Researcher: A lone phenylalanine stands out among the leucines and charged side chains of this site on the PucR C-terminal helix-turn-helix domain-containing protein from Mycobacteriales.

The target is: MLDTLGPLASDTANDARLRETLRVFLQAGSSYTAAAEKLLLHPNSVRYRVNRAIERRARPIGEDRLEVELALLACKHFQQAVLQAG

The starting minibinder, 71 residues long, is: DEEEEEEESLANFKEFLKELIELLKKRAEDRDYSFTKNILKLIEVAEEFLKSPPSVEQPKKFLEIIIKVIQ

Computed backbone of the complex, before any changes:
């Protein structure tokens, strides 16, 4: 978990927002428009948050896409059990 | 109410498994993954946990299996 998401696994409101945006984006086939519809956000806001999430993770999403999606899903459902403080 | 909290926690794990299975099935269809065998194994394990009676130990055991399969 921690190694996969790095600082993005932090238990903060901002990182939670970034994680949810990234999860929906990847689940929607890496589509800003589809994610925006699900999140009720403007596509530019989704793009900004996705870029911030990638920067927070400190590496691009490539061959580890499945691992990243699994980590994000676990954070969604298990919260404090898998998140780290600060 | 302790029993109600346990039921809610187990319901969360069931929902996680359902979403996980759906995600894994989509990735298995991609044909871009070089470890489709591992994906199919994870689906099998997740479905087995869904069929089992709910227990508070299931989430910990499942996470341990996921880590081993992904590595």
């Amino acid at each position: 978990m921690l190694d996969t998401l790095g600082p993005l696994a932090s238990d903060t409101a901002n990182d939670a927002r970034l994680r949810e945006t990234l999860r929906v984006f990847l689940q929607a086939g890496s589509s800003y428009t589809a994610a925006a519809e699900k999140l009720l956000l403007h596509p530019n806001s989704v793009r900004y948050r996705v870029n911030r999430a990638i920067e927070r993770r400190a590496r691009p999403i490539g061959e580890d896409r499945l691992e990243v999606e699994l980590a994000l899903l676990a954070c969604k459902h298990f919260q404090q059990a898998v998140l780290q403080a600060g | 109410d302790e029993e109600e909290e346990e039921e809610e926690s187990l319901a969360n794990f069931k929902e996680f498994l359902k979403e996980l299975i759906e995600l894994l099935k989509k990735r298995a269809e991609d044909r871009d993954y070089s470890f489709t065998k591992n994906i199919l194994k994870l689906i099998e394990v997740a479905e087995e946990f869904l069929k089992s009676p709910p227990s508070v130990e299931q989430p910990k055991k499942f996470l341990e299996i996921i880590i081993k399969v992904i590595q």

How do they fit together?

Modeller: The structures are predictions, and every verdict on binding is computed from their interfaces, not measured. Binder helix 1 lies along the target's helical stretch from L66 to F78, with further contacts from a loop and helices 2 and 3. Each mutant is built on and compared with the reference, the best design so far. Replacements always refer to the binder.

Researcher: What does Q71N do at the binder's tail, where glutamine has no steady partner?

Modeller: Predicted affinity is about the same, so the reference stays. The shorter amide only grazes target E67, apparently adding little.

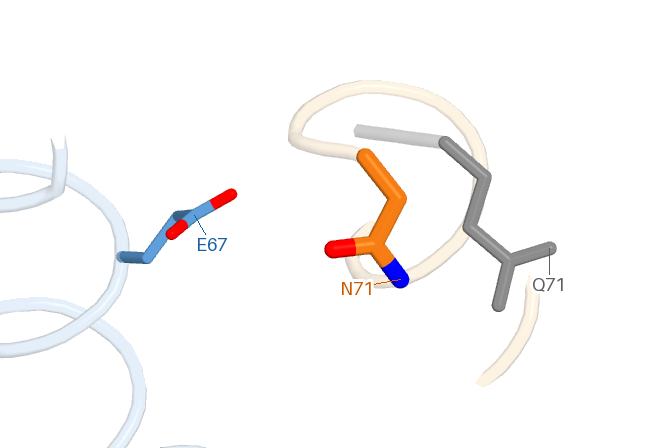
Q71N near target E67, with the old side chain gray, the new one orange and target residues blue. Here and below, any dashes link polar atoms that lie close in one sampled model; the text follows the consensus of the predictions, so the two can differ.

Researcher: And F16Y+L23P+I39V+I70L? F16 rests against target L73, A74, H77 and F78, L23 against target E69, I39 against target L66, and I70 against target E67 and L70.

Modeller: This mutant is less likely to bind, by the model, and has no reliable placement. Proline may disrupt helix 1, but its effect cannot be separated from the others.

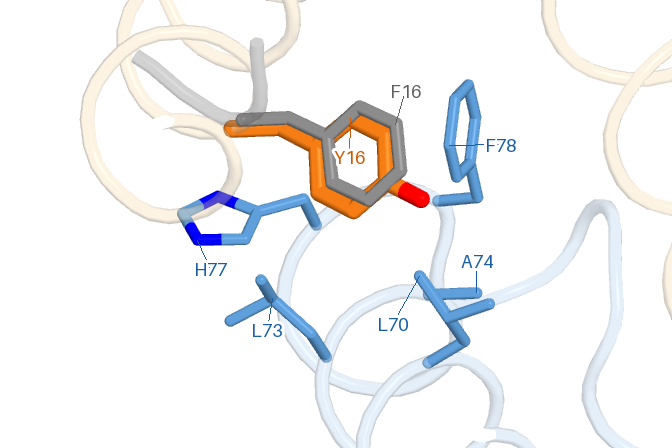
F16Y with target L70, L73, A74, H77 and F78.

Researcher: What about I70V alone, trimming the helix 3 side chain that meets target E67 and L70?

Modeller: Affinity is expected to stay much the same, and isoleucine remains. Valine keeps target E67 but loses L70, a contact that seems dispensable at this position in this design.

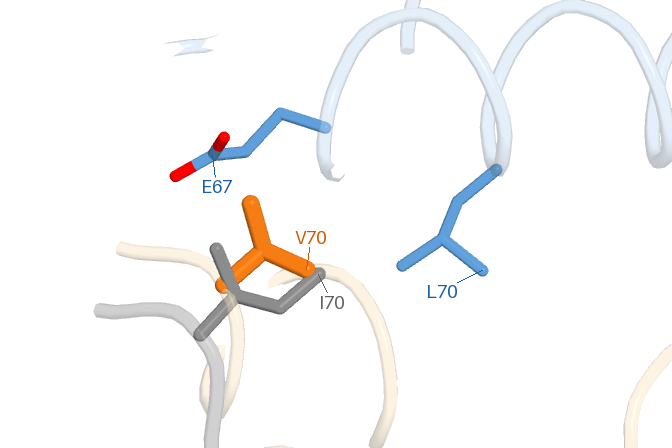
I70V beside target E67 and L70.

Researcher: Take E15A+L23I+I66L+Q71N. Beforehand, E15 grazes target H77, L23 leans on target E69, I66 brushes target L70, and Q71 is free.

Modeller: The combination is predicted to stabilize the complex and becomes the reference. Binder L66 now packs against target L70, and N71 hydrogen-bonds to the target's M1 backbone. A15 still grazes target H77, while I23 makes only light contacts. Elsewhere, binder N12 hydrogen-bonds to target H77, and binder L24 reaches target L70. Closer packing may help, though this mutant cannot assign the credit.

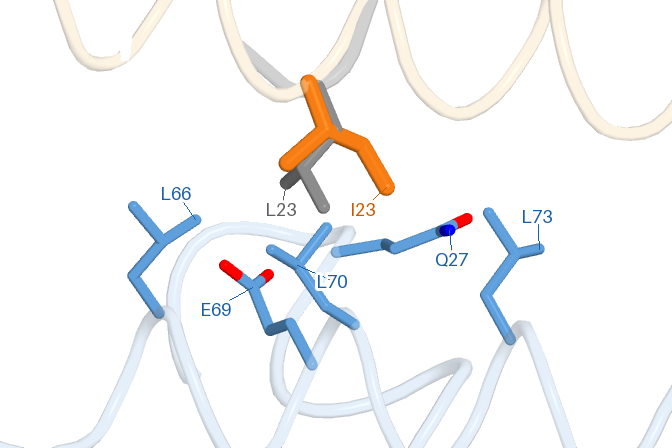
L23I among target Q27, L66, E69, L70 and L73.

Researcher: Binder F16 now covers target L73, H77 and F78. What happens with F16I?

Modeller: It is expected to reduce affinity. Isoleucine retains only target H77, and despite new helix 3 contacts, it probably cannot substitute for the broad ring spanning this patch.

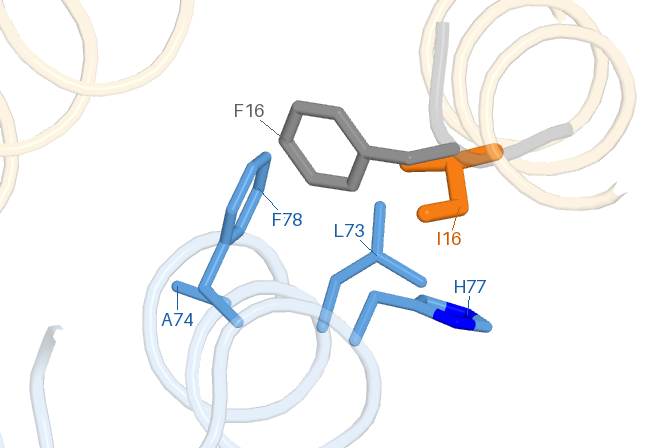
F16I with target L73, A74, H77 and F78.

Researcher: How about E19D? That helix 1 glutamate touches target L73, forms a salt bridge with target K76 and hydrogen-bonds to target H77.

Modeller: By the model, binding becomes less likely. Aspartate keeps target L73 and H77 but loses the salt bridge. The charge is unchanged, so shorter reach is a plausible cause.

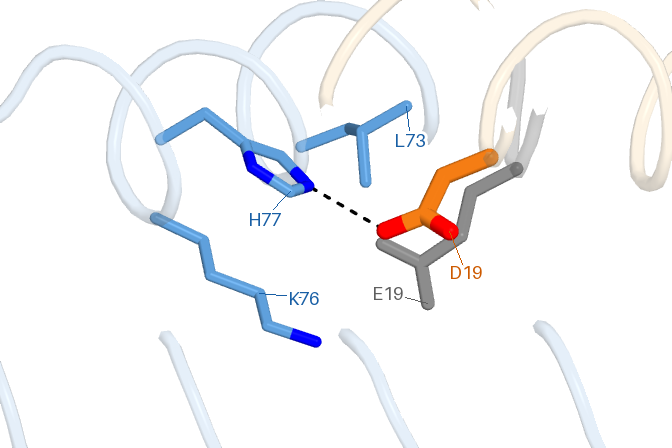
E19D facing target L73, K76 and H77.

Researcher: Consider F16W+E19T+P59E+I67S. F16 and E19 hold the patch around target L73 and H77, P59 skims target F78, and I67 touches target M1.

Modeller: Together they are predicted to destabilize the complex greatly, leaving no dependable pose. Crowding at position 16 or lost charge pairing and nonpolar contact could each contribute.

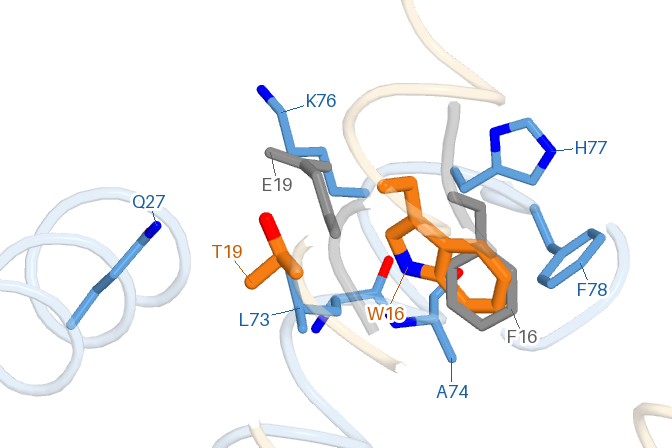
F16W+E19T near target L73, K76, H77 and F78.

Researcher: Binder L42, in helix 2, only just reaches target L70. What does L42F do?

Modeller: Expected affinity falls, and the binder's placement becomes uncertain. So faint a contact hardly explains that, but the ring might disturb packing between the binder's own helices.

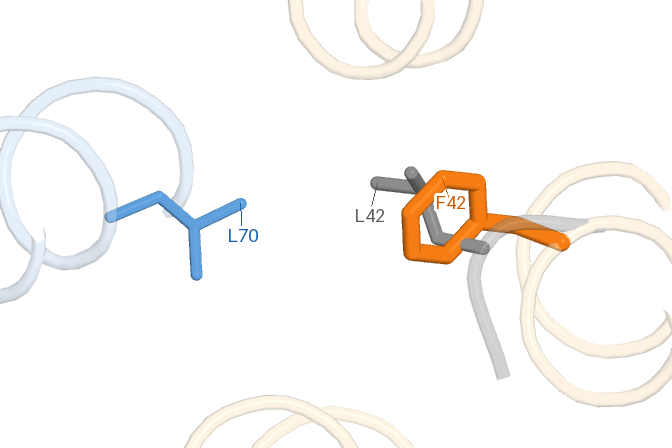
L42F beside target L70.

Researcher: And L42E, at the same lightly touching leucine?

Modeller: That mutant is far less likely to bind, by the model, again without a trustworthy pose. Burying a charge is costly, so both results would fit a snug, nonpolar space suited to leucine.

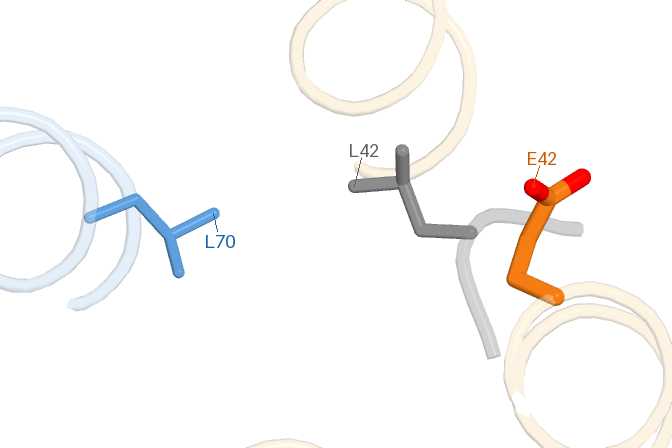
L42E beside target L70.

Researcher: L66I restores the original residue where the binder's leucine presses on target L70. What follows?

Modeller: The reversal is predicted to destabilize the complex. Isoleucine makes no lasting target contact, suggesting that leucine, branching farther from the backbone, reaches the surface better. This supports a role for I66L in the earlier combination.

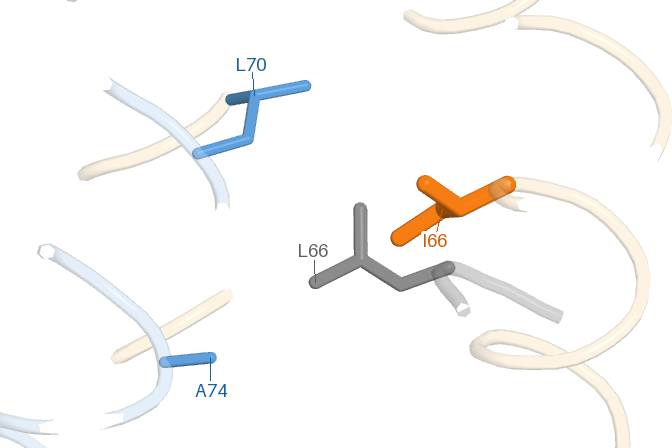
L66I with target L70 and A74.

Researcher: Next door, binder I67 sits against target M1. What about I67L?

Modeller: It is expected to enhance affinity and is carried into the reference. Leucine contacts target L2 instead, and binder N71 gains packing against target D3. The altered branching may seat this end of the binder better against the target's N-terminal loop.

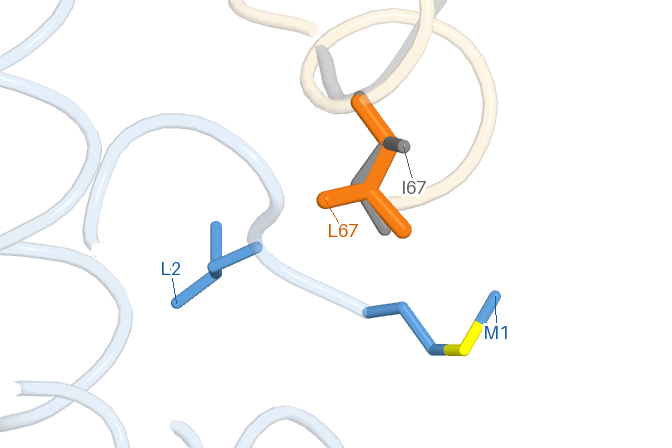
I67L near target M1 and L2.

Researcher: What of N12T+I23W+R27Y+N71Y? N12 brushes target H77, I23 meets target Q27, R27 lies near the similarly charged target R65, and N71 hydrogen-bonds to the target backbone at M1 and D3.

Modeller: The model makes binding much less likely and gives no convincing arrangement. Any relief from charge repulsion may be outweighed by aromatic bulk or lost hydrogen bonds, but no cause is isolated.

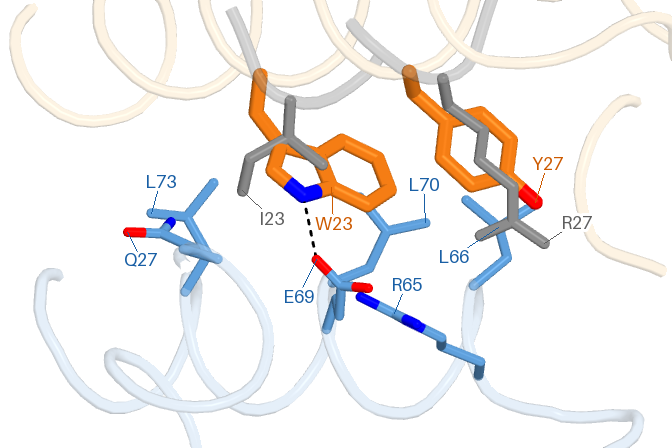
I23W+R27Y with target Q27, R65, L66 and E69.

Researcher: Binder L63, in helix 3, nestles against target F78 and V82. How does L63M fare?

Modeller: A less stable complex is predicted. Methionine keeps target F78 but misses V82, and the binder's tail loses hydrogen bonds to target M1 and T4. Leucine's forked end probably fits better than a flexible, unbranched chain.

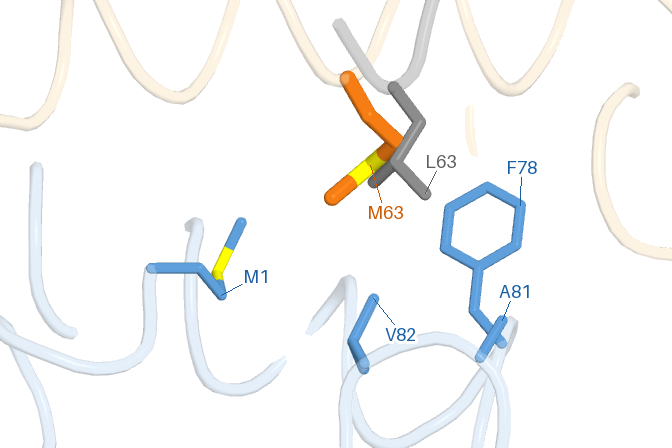
L63M among target M1, F78, A81 and V82.

Researcher: And L20M+L63E+L66Y+L67A? Binder L20 and L66 share target L70, L63 covers target F78 and V82, and L67 touches target L2.

Modeller: This set is expected to reduce affinity. M20 and Y66 still contact target L70, and Y66 adds target M1, but E63 merely skims that methionine and A67 has no steady partner. Lost nonpolar packing along helix 3 is a reasonable guess for the group.

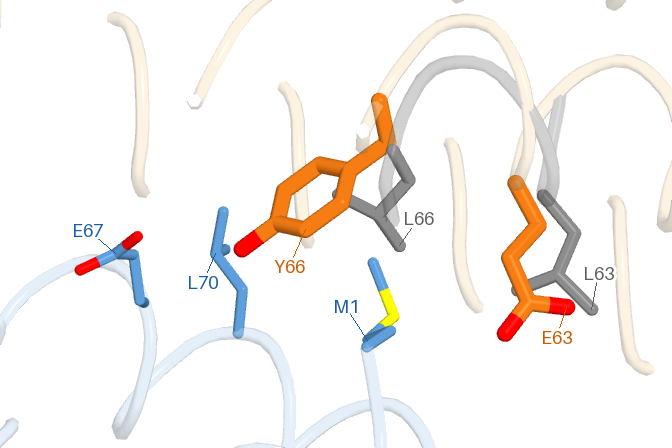
L63E+L66Y near target M1, E67 and L70, with the old binder laid onto the new pose.

Researcher: What if L20Q replaces that helix 1 leucine facing target L70?

Modeller: It is predicted to destabilize the complex severely, and no clear pose emerges. Glutamine probably brings a polar amide into a greasy contact with nothing to satisfy its hydrogen bonds.

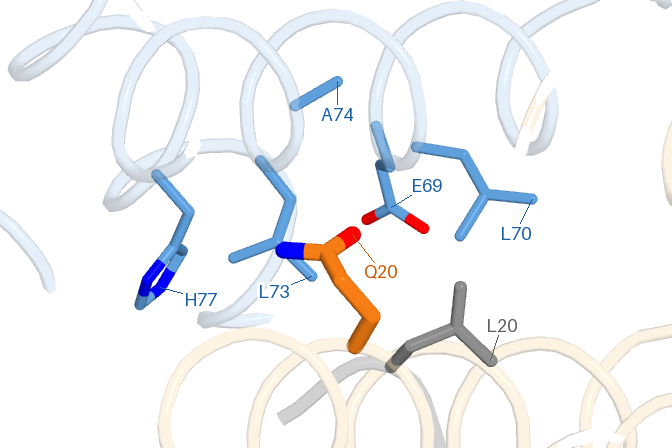
L20Q near target L70, L73 and A74, with the mutant laid onto the earlier design's pose.

Researcher: Take A15G+E19D+F35S+I70N. A15 and F35 lightly touch target H77 and L66 respectively, and E19 engages target L73, K76 and H77. I70 contacts target L2, E67, L70 and A71, with a backbone hydrogen bond to target T4.

Modeller: A large reduction in affinity is expected. N70 retains only target E67, S35 loses contact, and G15 still grazes target H77. Here D19 keeps the salt bridge to target K76, so aspartate can reach it in some settings. Lost packing at position 70 and glycine's weak helix preference are suspects, neither isolated.

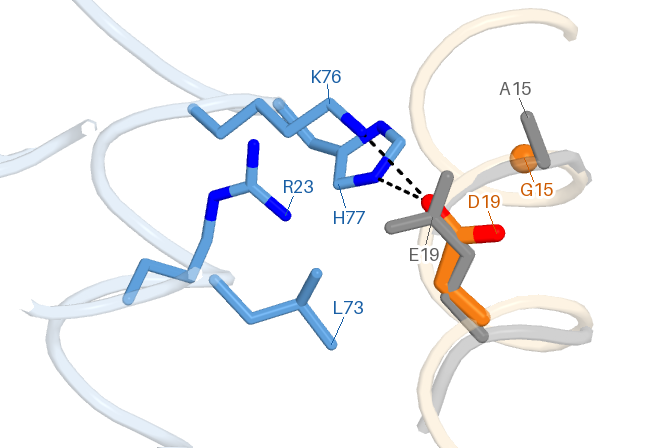
A15G+E19D with target R23, L73, K76 and H77.

Researcher: Binder N71 rests on target D3 and hydrogen-bonds to the target backbone at M1 and D3. What does N71S do?

Modeller: This mutant is far more likely to bind, by the model, and becomes the reference. Serine keeps only the bond to target M1, but binder I70 gains a backbone-to-backbone hydrogen bond with target T4, E19 pairs with target R23, and I23 meets target E69. A smaller terminal residue may let the backbones settle together. Other contacts disappear, including binder E19 with target H77 and binder L67 with target L2, so the size of the gain is only partly explained.

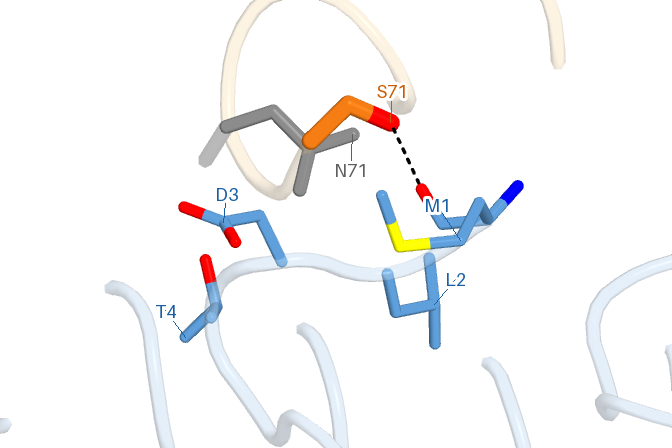
N71S beside target M1, L2, D3 and T4.

Researcher: Binder L63 still lies against target F78 and V82. What about L63V?

Modeller: It is expected to reduce affinity sharply. Valine has no steady target contact and is presumably too short. Together with the methionine result, that suggests both reach and shape matter here.

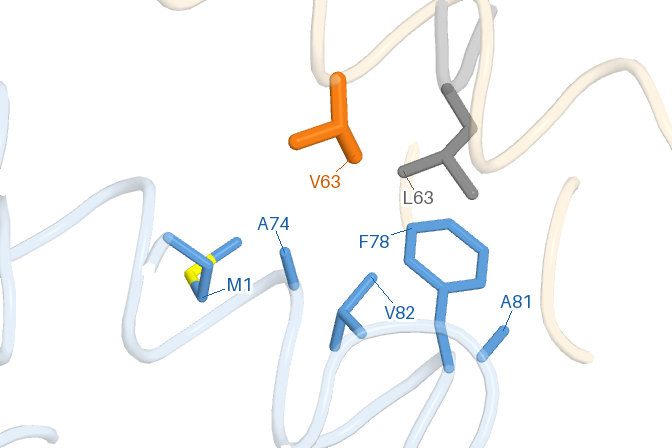
L63V with target A74, F78, A81 and V82.

Researcher: And I70V on this reference, where isoleucine touches target L2, L70 and A71 and its backbone bonds to target T4?

Modeller: Now it is predicted to destabilize the complex greatly. Valine contacts only target E67, and binder S71 loses its bond to target M1. The same replacement makes little difference in the starting design, so the extra carbon seems to matter once this end engages the target's N-terminal loop.

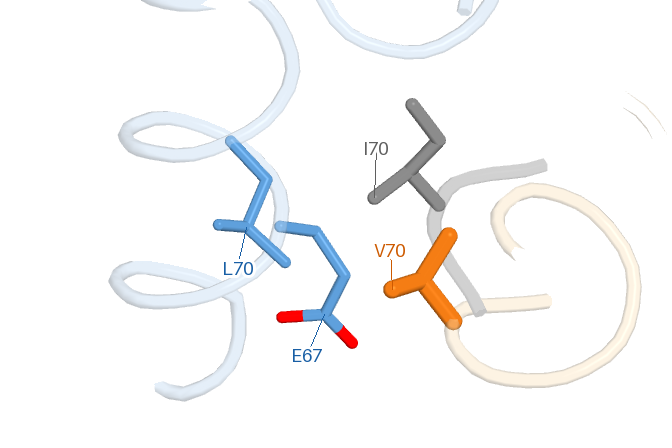
I70V near target E67 and L70, with the old binder laid onto the new pose.

Researcher: Which design comes out best overall?

Modeller: The one carrying E15A+L23I+I66L+I67L+Q71S relative to the start, a set expected to enhance affinity greatly, with a confidently predicted interface.

Its sequence is: DEEEEEEESLANFKAFLKELIEILKKRAEDRDYSFTKNILKLIEVAEEFLKSPPSVEQPKKFLEILLKVIS

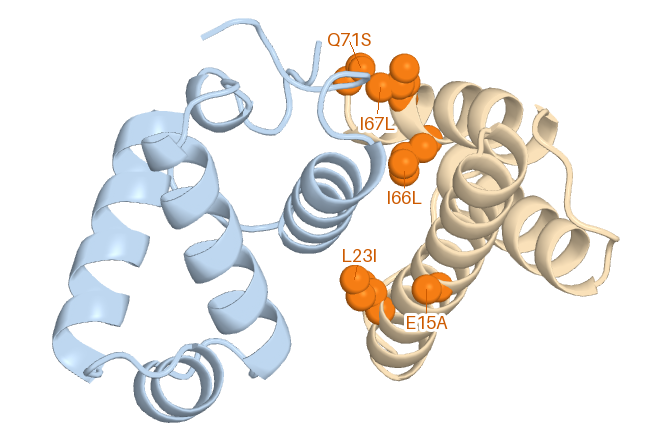
The whole final complex, with the target pale blue, the binder pale orange and side chains that differ from the start as orange spheres.

Researcher: So what does this target want from a binder?

Modeller: The predictions favor closely fitted nonpolar side chains along its helical face. On binder helix 1, that means phenylalanine at 16 across target L73, H77 and F78, and leucine at 20 against target L70. Glutamate is preferred to aspartate at 19, within reach of target R23 or K76. Binder L24, R27, Y33 and F35 cover target L66, though none is changed alone.

On binder helix 3, the predictions favor leucine at 63 for target F78 and V82, leucine over isoleucine at 66 and 67, and isoleucine at 70 against target L2, L70 and A71. A small serine at 71 suits hydrogen bonding to the backbone of the target's N-terminal loop. They argue against polar replacements at binder 20, charge or aromatic bulk at 42, losing the ring at 16, and reshaping 63 or shortening 70 once those side chains are seated.